The target is a DUF2267 domain-containing protein from Pseudovibrio: MPQEYQLASQQYEAFLLDAMESMDLVTRNRTYTCVQATLLAFRNRLTAEQVLTFADTLPVVLRAIFTSGWSRDDFNPEFGTMEDWVADAKALRRLHNFSDDKTPAGVAKVLRRHVDLPHFEQVLQQIGPDAMQFWGFESTAEAEAS

The starting binder is an antibody Fv: VH: EVQLQESGPSLVKPSQTLSLTCSVTGDSIIDWYWSWIRKFPGNKLEYMGYINANGSTFYHPSLKSRISITRDTSKNQYYLQLNSVTTEDTATYYCARGSLQYWGQGTSVTVSS VL: DIVLTQSPATLSVTPGDSVSLSCRASQSISKFLHWYQQKSHESPRLLIKYANQSMSGIPSRFSGSGSGTDFTLSINSVETEDFGMYFCQQSKQTLLTFGGGTKLEIK

Computed backbone of the complex, before any changes:
Amino acid sequence: MPQEYQLASQQYEAFLLDAMESMDLVTRNRTYTCVQATLLAFRNRLTAEQVLTFADTLPVVLRAIFTSGWSRDDFNPEFGTMEDWVADAKALRRLHNFSDDKTPAGVAKVLRRHVDLPHFEQVLQQIGPDAMQFWGFESTAEAEAS
Amino acid sequence: EVQLQESGPSLVKPSQTLSLTCSVTGDSIIDWYWSWIRKFPGNKLEYMGYINANGSTFYHPSLKSRISITRDTSKNQYYLQLNSVTTEDTATYYCARGSLQYWGQGTSVTVSS
Amino acid sequence: DIVLTQSPATLSVTPGDSVSLSCRASQSISKFLHWYQQKSHESPRLLIKYANQSMSGIPSRFSGSGSGTDFTLSINSVETEDFGMYFCQQSKQTLLTFGGGTKLEIK
């Protein structure tokens, strides 16, 4: 059995604790919901092939969270802006009383510490510049000028 | 702005270990992945490997038996150790951040008796 | 291993000329190809990433094109500051590789 499956729960626990500390969140449940909302907001901008390719970059438990309940009908081809991503994340969390606009950026920072970052970057570049920006990679002059 | 600076000896004897330090400012080394690259006489560039944000490493297959990349997060530094050097390891060594946008100045290392 | 072959090895031009530098990959690398400039006693400077995306602060006379196996760096109206070495580098595989370089020199 691949080591990633043997260690899946330990890796998820390490990620969750890092996210709690980095994002100054008090509970595991609130942290989970912030992570899930960010992943699903991103997922809604991906084609079926892109969902599967991106899912392969994630630690095992996050991969399961990311792919759970996926439907082809969720696809929105317009990537939008940081404001749109924040709005989507907030909509997924409307039953939780919070208003932190920094949730997608906070999750992105923590996730980058828990993936094989060269591979993660390559997959995001294959999706496009907007996917790169979503996860906090530096803009090119072309993107900044526009 | 991210800045990287290599330090270490400029002369190493054959069969000894080459040890280099990269000091990073303007960024935390736990947030990205960090590389070592060398440039041989004759302008040939070789990617040596990286250390990931989570501490895991990748090494060039031809160097795998001799190379170690490590870090000290409290000092915001990462290191290259290359064992059993020969004159063929004479090169300019660079540290660089992940996608190789930010490079150090480079440090020239000569392996000679 | 992905081999990058740059041509020509040396390109002698007069300031004001427009030039194209070639990089050919031994297998498809999609658009995971990057261009660097390195002047004497300096570190490499990233000019173009992902085949055609110019880095911030790079003069507009530099542009990149190509996909798959054939890539080009174009310099429109070469300036005296542009002379030096140019390298391509692929990031399709974990083991990054560089081309052998093209020296751009004054005629």

The site spans target residues in helices, including basic K109, R112 and R113, nonpolar L117 and P118, acidic E121, and polar Q122, Q125 and Q126. Loops contribute V115, D116 and G136 through T140, followed by helical A141, E142 and E144.

Binder residues are marked VH or VL, and unmarked residues belong to the target. Numbering is sequential along each chain. All structures and effects here come from computational prediction, and none is confirmed by experiment. Each trial is compared with the baseline, the best design so far.

## Trial 1: VH I30D/VL S54L

The starting design has no reliable placement on the target, so VH I30 and VL S54 have no assignable contacts. VH I30D/VL S54L is expected to enhance affinity and becomes the baseline. VH D30 grazes R113, and VL L54 brushes T140 through A143. Such light contacts do not explain the gain.

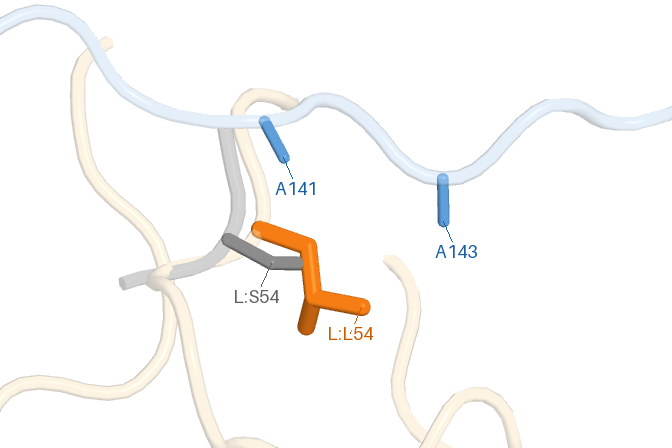
VL S54L is shown with A141 and A143, the old side chain in gray, the new in orange and target residues in blue. The close-ups each come from a single predicted structure, whose polar contacts are dashed; the text counts only contacts that most of the models share.

## Trial 2: VL F32Y/N52H

VL F32 rests against Q122, Q125 and Q126, while VL N52 has no lasting contact. Substituting tyrosine and histidine, respectively, is expected to reduce affinity greatly, so the baseline stays. The binder's placement becomes uncertain, and neither mutation can be singled out.

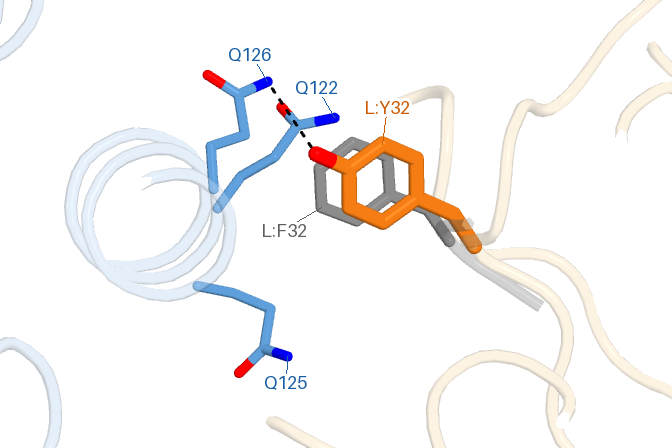
VL F32Y is shown with Q122, Q125 and Q126.

## Trial 3: VL T94K

VL T94, in CDR-L3, does not consistently touch the target. Lysine here is expected to reduce affinity and is not kept. No dependable complex emerges, leaving no contacts to explain the loss.

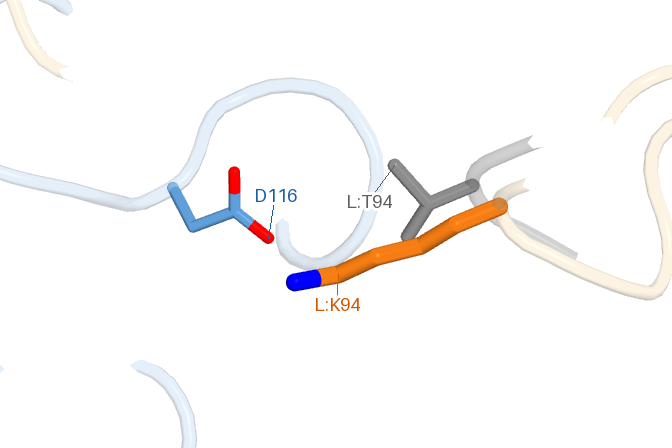
VL T94K is shown with D116.

## Trial 4: VH Y33W/VL Y50W

VH Y33 lies against L117 and P118 and hydrogen-bonds to E121, while VL Y50 contacts Q125. Enlarging both to tryptophan is expected to reduce affinity, and both tyrosines stay. The variant lacks a clear binding mode. Added bulk or loss of the VH Y33 hydroxyl could be responsible.

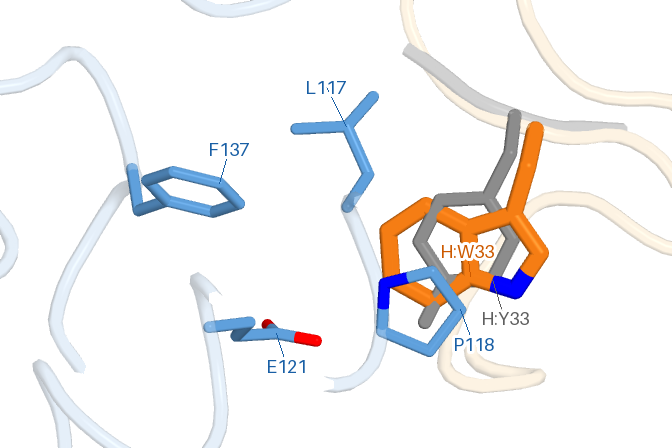
VH Y33W is shown with L117, P118, E121 and F137.

## Trial 5: VH W32Y

VH W32, in CDR-H1, nestles against R112, G136 and F137. Tyrosine is expected to reduce affinity sharply and is rejected. The binder no longer settles reliably, perhaps because the smaller ring cannot replace the broad indole surface in this arrangement.

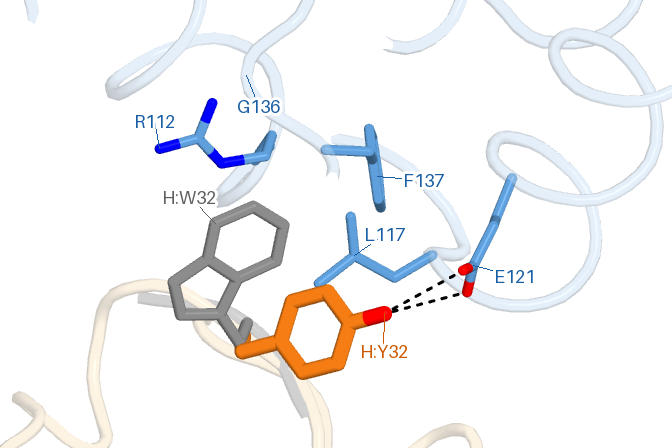
VH W32Y is shown with R112, L117, E121, G136 and F137.

## Trial 6: VH N52Q

VH N52, in CDR-H2, only skims V115 through P118. Lengthening it to glutamine is expected to enhance affinity, and the mutation joins the baseline. VH Q52 hydrogen-bonds to the backbone of V115 and L117, although VH Y50 loses its hydrogen bond to D116. The extra methylene probably brings the amide within reach of the target's main chain.

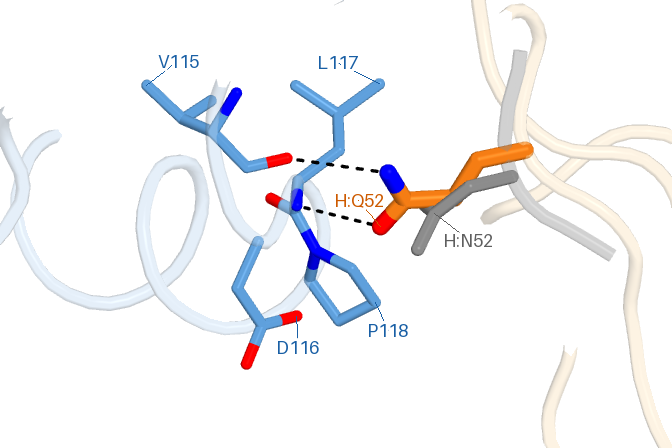
VH N52Q is shown with V115, D116, L117 and P118.

## Trial 7: VH A53L/VL K92L

VH A53 sits against R113, and VL K92 hydrogen-bonds through its backbone to Q122. Leucine at both positions is expected to reduce affinity strongly, so neither is kept.

Those contacts survive, but the binder shifts. VH D31 trades its salt bridge with R112 for bridges with K109 and R113, and VH Q52 bonds to D116 instead of the V115 backbone. Crowding at VH 53 is a possible cause, though it is not tested alone.

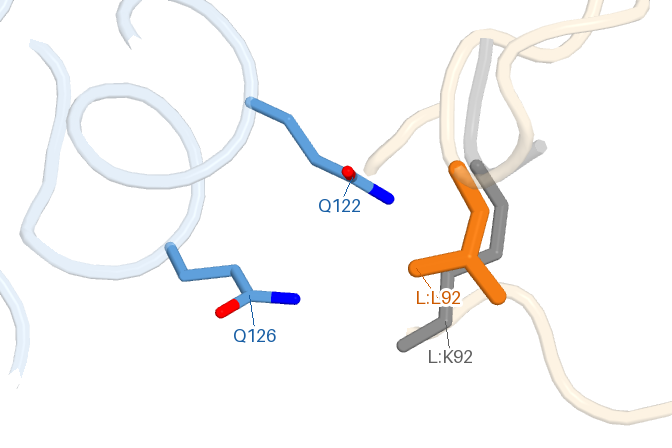
VL K92L is shown with Q122 and Q126, the old binder superimposed on the new pose.

## Trial 8: VH Q52A/VL F32I

VH Q52 bonds to the V115 and L117 backbone, and VL F32 leans on Q122 and Q126. VH Q52A/VL F32I is expected to reduce affinity greatly, and the baseline holds. The variant cannot be placed with confidence. Losing the amide, the flat aromatic face or both may account for this.

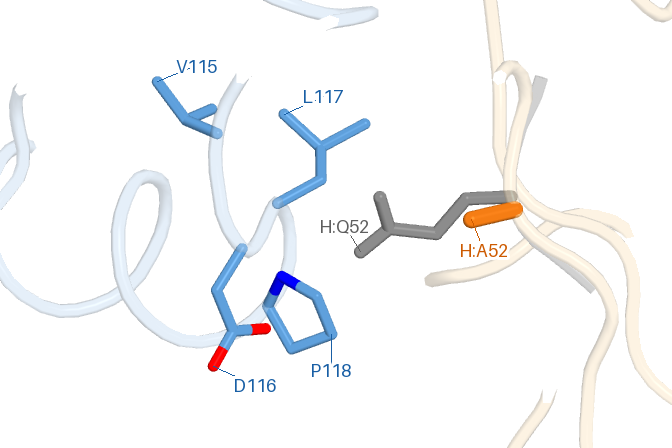
VH Q52A is shown with V115 through P118, the variant superimposed on the earlier design's pose.

## Trial 9: VH D30I/VL Q93K

VH D30 grazes R113, and VL Q93 has no stable partner. Restoring isoleucine at the first and adding lysine at the second is expected to leave affinity about unchanged, so the baseline stays.

Both positions remain peripheral, while VH D31 switches from R112 to R113 and VH Q52 from V115 to D116. This hints that VL S54L matters more than VH I30D in trial 1, but the accompanying mutation prevents a firm assignment.

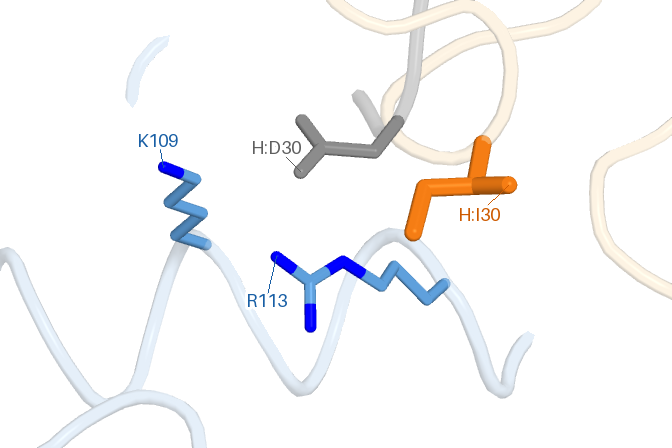
VH D30I is shown with K109 and R113.

## Trial 10: VH Q52D

Aspartate replaces VH Q52, the partner of the V115 and L117 backbone. The mutation is expected to reduce affinity severely and is discarded. No well-defined complex remains. Aspartate is shorter, cannot donate a side-chain hydrogen bond when charged, and may be repelled by D116.

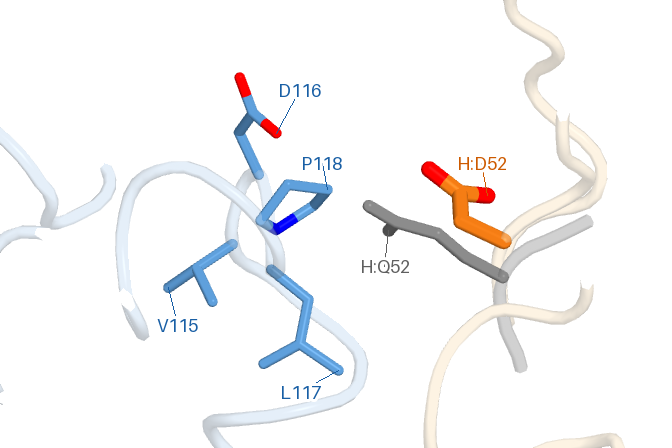
VH Q52D is shown with V115, D116, L117 and P118.

## Trial 11: VH W32D/Q52N

VH W32 covers R112, G136 and F137, while VH Q52 holds the V115 and L117 backbone. With aspartate and asparagine in their places, predicted affinity is about the same, and the baseline is retained.

The binder repositions. VH D32 just reaches L117, while VH N52 presses against D116 and hydrogen-bonds to it and the L117 backbone. VH Y50 regains its bond to D116, but the links from VH D31 to R112 and VH Y33 to E121 disappear. The new arrangement around D116 may compensate for the missing tryptophan.

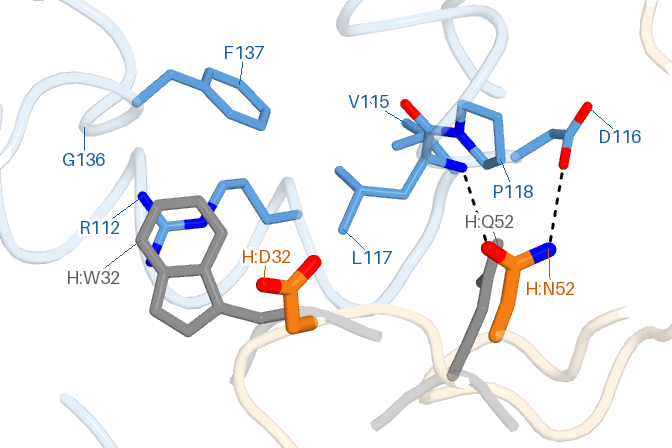
VH W32D/Q52N is shown with R112, V115 through P118, G136 and F137.

## Trial 12: VL F32Y/Y50V

VL F32 contacts Q122 and Q126, and VL Y50 contacts Q125. VL F32Y/Y50V is expected to make little difference to affinity and is not adopted.

Both positions keep their packing, and VL Y32 adds a hydrogen bond to Q126. VH D31 moves its salt bridge to R113 while its backbone bonds to R112, and VH Q52 exchanges V115 for D116. Tyrosine at VL 32 thus seems tolerable here, so the loss in trial 2 may reflect VL N52H or the different background.

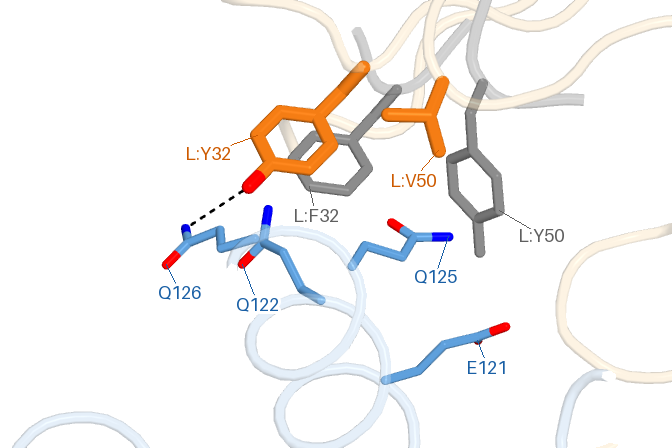
VL F32Y/Y50V is shown with E121, Q122, Q125 and Q126.

## Trial 13: VH Y50W/S99E

VH Y50 rests on P118, and VH S99 lightly touches E121. Changing them to tryptophan and glutamate is expected to reduce affinity greatly, and the baseline stands.

VH W50 still meets P118, but VH E99 presses its negative charge against E121. Among other rearrangements, VH W32 loses G136 and VH D31 leaves R112 for K109 and R113. Charge repulsion is a likely contributor, though the larger ring may share the blame.

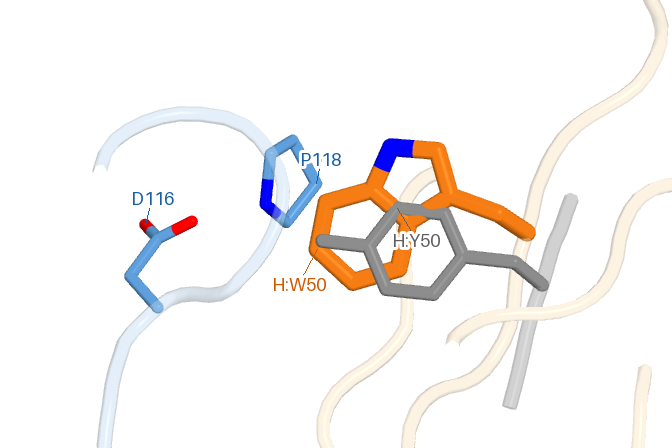
VH Y50W is shown with D116 and P118.

## Trial 14: VL T94K

VL T94 still has no persistent target contact. On the present baseline, lysine is expected to enhance affinity and is carried forward. VL K94 forms a salt bridge with D116, and VH Q52 gains packing against L117.

The only sequence difference from trial 3 is VH N52Q. That mutation may steady the binder or free D116 from VH Y50, letting the lysine pair with it. A mutation's value can depend on what is already in place.

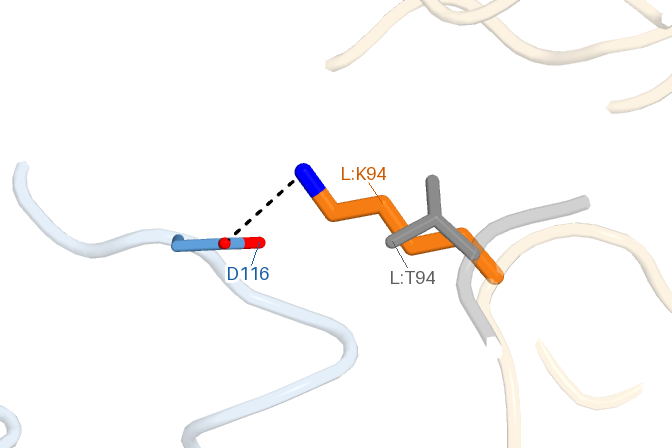
VL T94K is shown with D116.

## Trial 15: VL Y50V/N52D

VL Y50 lies against Q125, while VL N52 has no regular partner. Together, valine and aspartate are expected to enhance affinity, and both enter the baseline.

VL V50 keeps the Q125 contact, and VL D52 remains unengaged. Elsewhere, VH Y102 hydrogen-bonds to E138, while framework residue VL K49 bonds to the E138 backbone and rests on T140. The pair may let this target loop settle closer, but neither mutation is isolated.

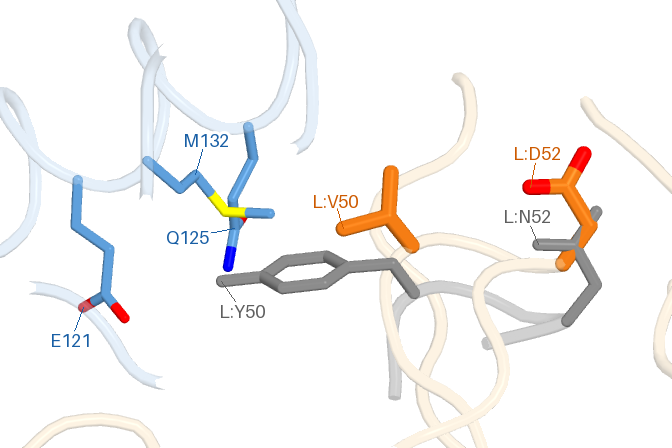
VL Y50V/N52D is shown with E121, Q125 and M132.

## Trial 16: VH Q101A/VL K94D

VH Q101 makes no sustained contact, and VL K94 pairs with D116. VH Q101A/VL K94D is expected to reduce affinity and is dropped.

The D116 salt bridge disappears, as do hydrogen bonds from VH N54 to R113, VH S99 to E121 and VH Y102 to E138. VH A101, VH R97 and VH S99 now engage E138, and VL S56 gains a main-chain bond with S139. The charge reversal plausibly outweighs these gains, although the alanine may also cost something.

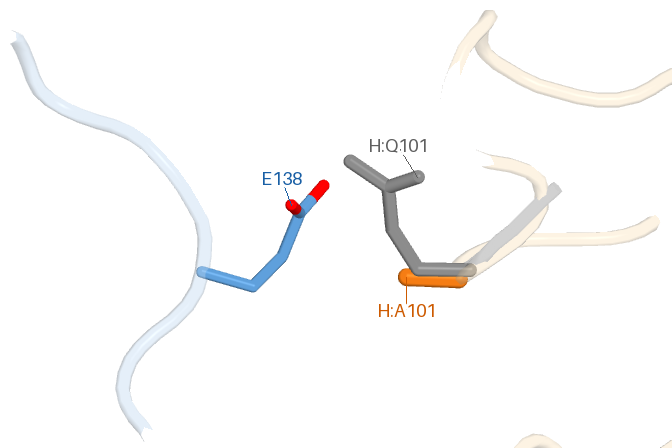
VH Q101A is shown with E138.

## Trial 17: VH W32D/VL V50Y

VH W32 lies across R112, G136 and F137, and VL V50 touches Q125. Aspartate and tyrosine at these positions are expected to reduce affinity steeply, leaving the baseline in place.

VH D32 merely brushes L117, while VL Y50 retains Q125. VL K49 leaves the E138 backbone for a salt bridge with E121, which loses its bond to VH S99. VL Q53 trades packing on P129 for a hydrogen bond to T140. Both the lost indole and these rearrangements may matter, and the repositioning of trial 11 does not recur.

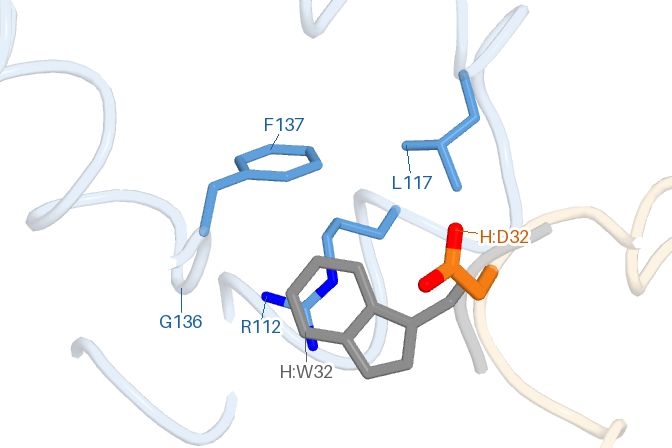
VH W32D is shown with R112, L117, G136 and F137.

## The resulting design

The best design is the baseline from trial 15: VH: EVQLQESGPSLVKPSQTLSLTCSVTGDSIDDWYWSWIRKFPGNKLEYMGYIQANGSTFYHPSLKSRISITRDTSKNQYYLQLNSVTTEDTATYYCARGSLQYWGQGTSVTVSS VL: DIVLTQSPATLSVTPGDSVSLSCRASQSISKFLHWYQQKSHESPRLLIKVADQLMSGIPSRFSGSGSGTDFTLSINSVETEDFGMYFCQQSKQKLLTFGGGTKLEIK

It carries VH I30D/N52Q and VL Y50V/N52D/S54L/T94K. Together these are expected to enhance affinity greatly over the start, and the interface is confidently predicted.

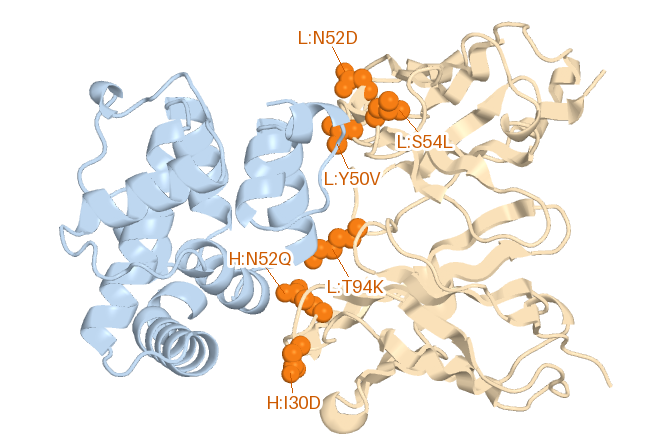
The whole final complex is shown with the target in pale blue, the binder in pale orange and side chains that differ from the start as orange spheres.

On VH, the predictions favor aromatic packing: VH W32 against R112, G136 and F137, VH Y33 against L117 and P118, and VH Y50 against P118. They also favor a long neutral amide at VH 52 for the V115 and L117 backbone, and hydroxyl groups at VH 33 and VH 99 for E121. Complementary charges complete this region, with VH D31 facing R112 and, once VH Q52 is present, VL K94 facing D116.

On VL, they favor an aromatic ring at position 32 beside Q122 and Q126, with backbone bonds from VL S91 and VL K92 to Q122. Compact VL V50 is preferred in combination with VL D52, while VL K49 and VL residues 53 to 56 engage the stretch from E138 to E144, partly through its backbone.

The predictions disfavor aspartate at VH 52 and replacing VH W32 without compensation. On the weaker evidence of paired mutations, they also discourage acidic residues at VH 99 or VL 94, and extra bulk at VH 33, VH 50, VH 53 or VL 50.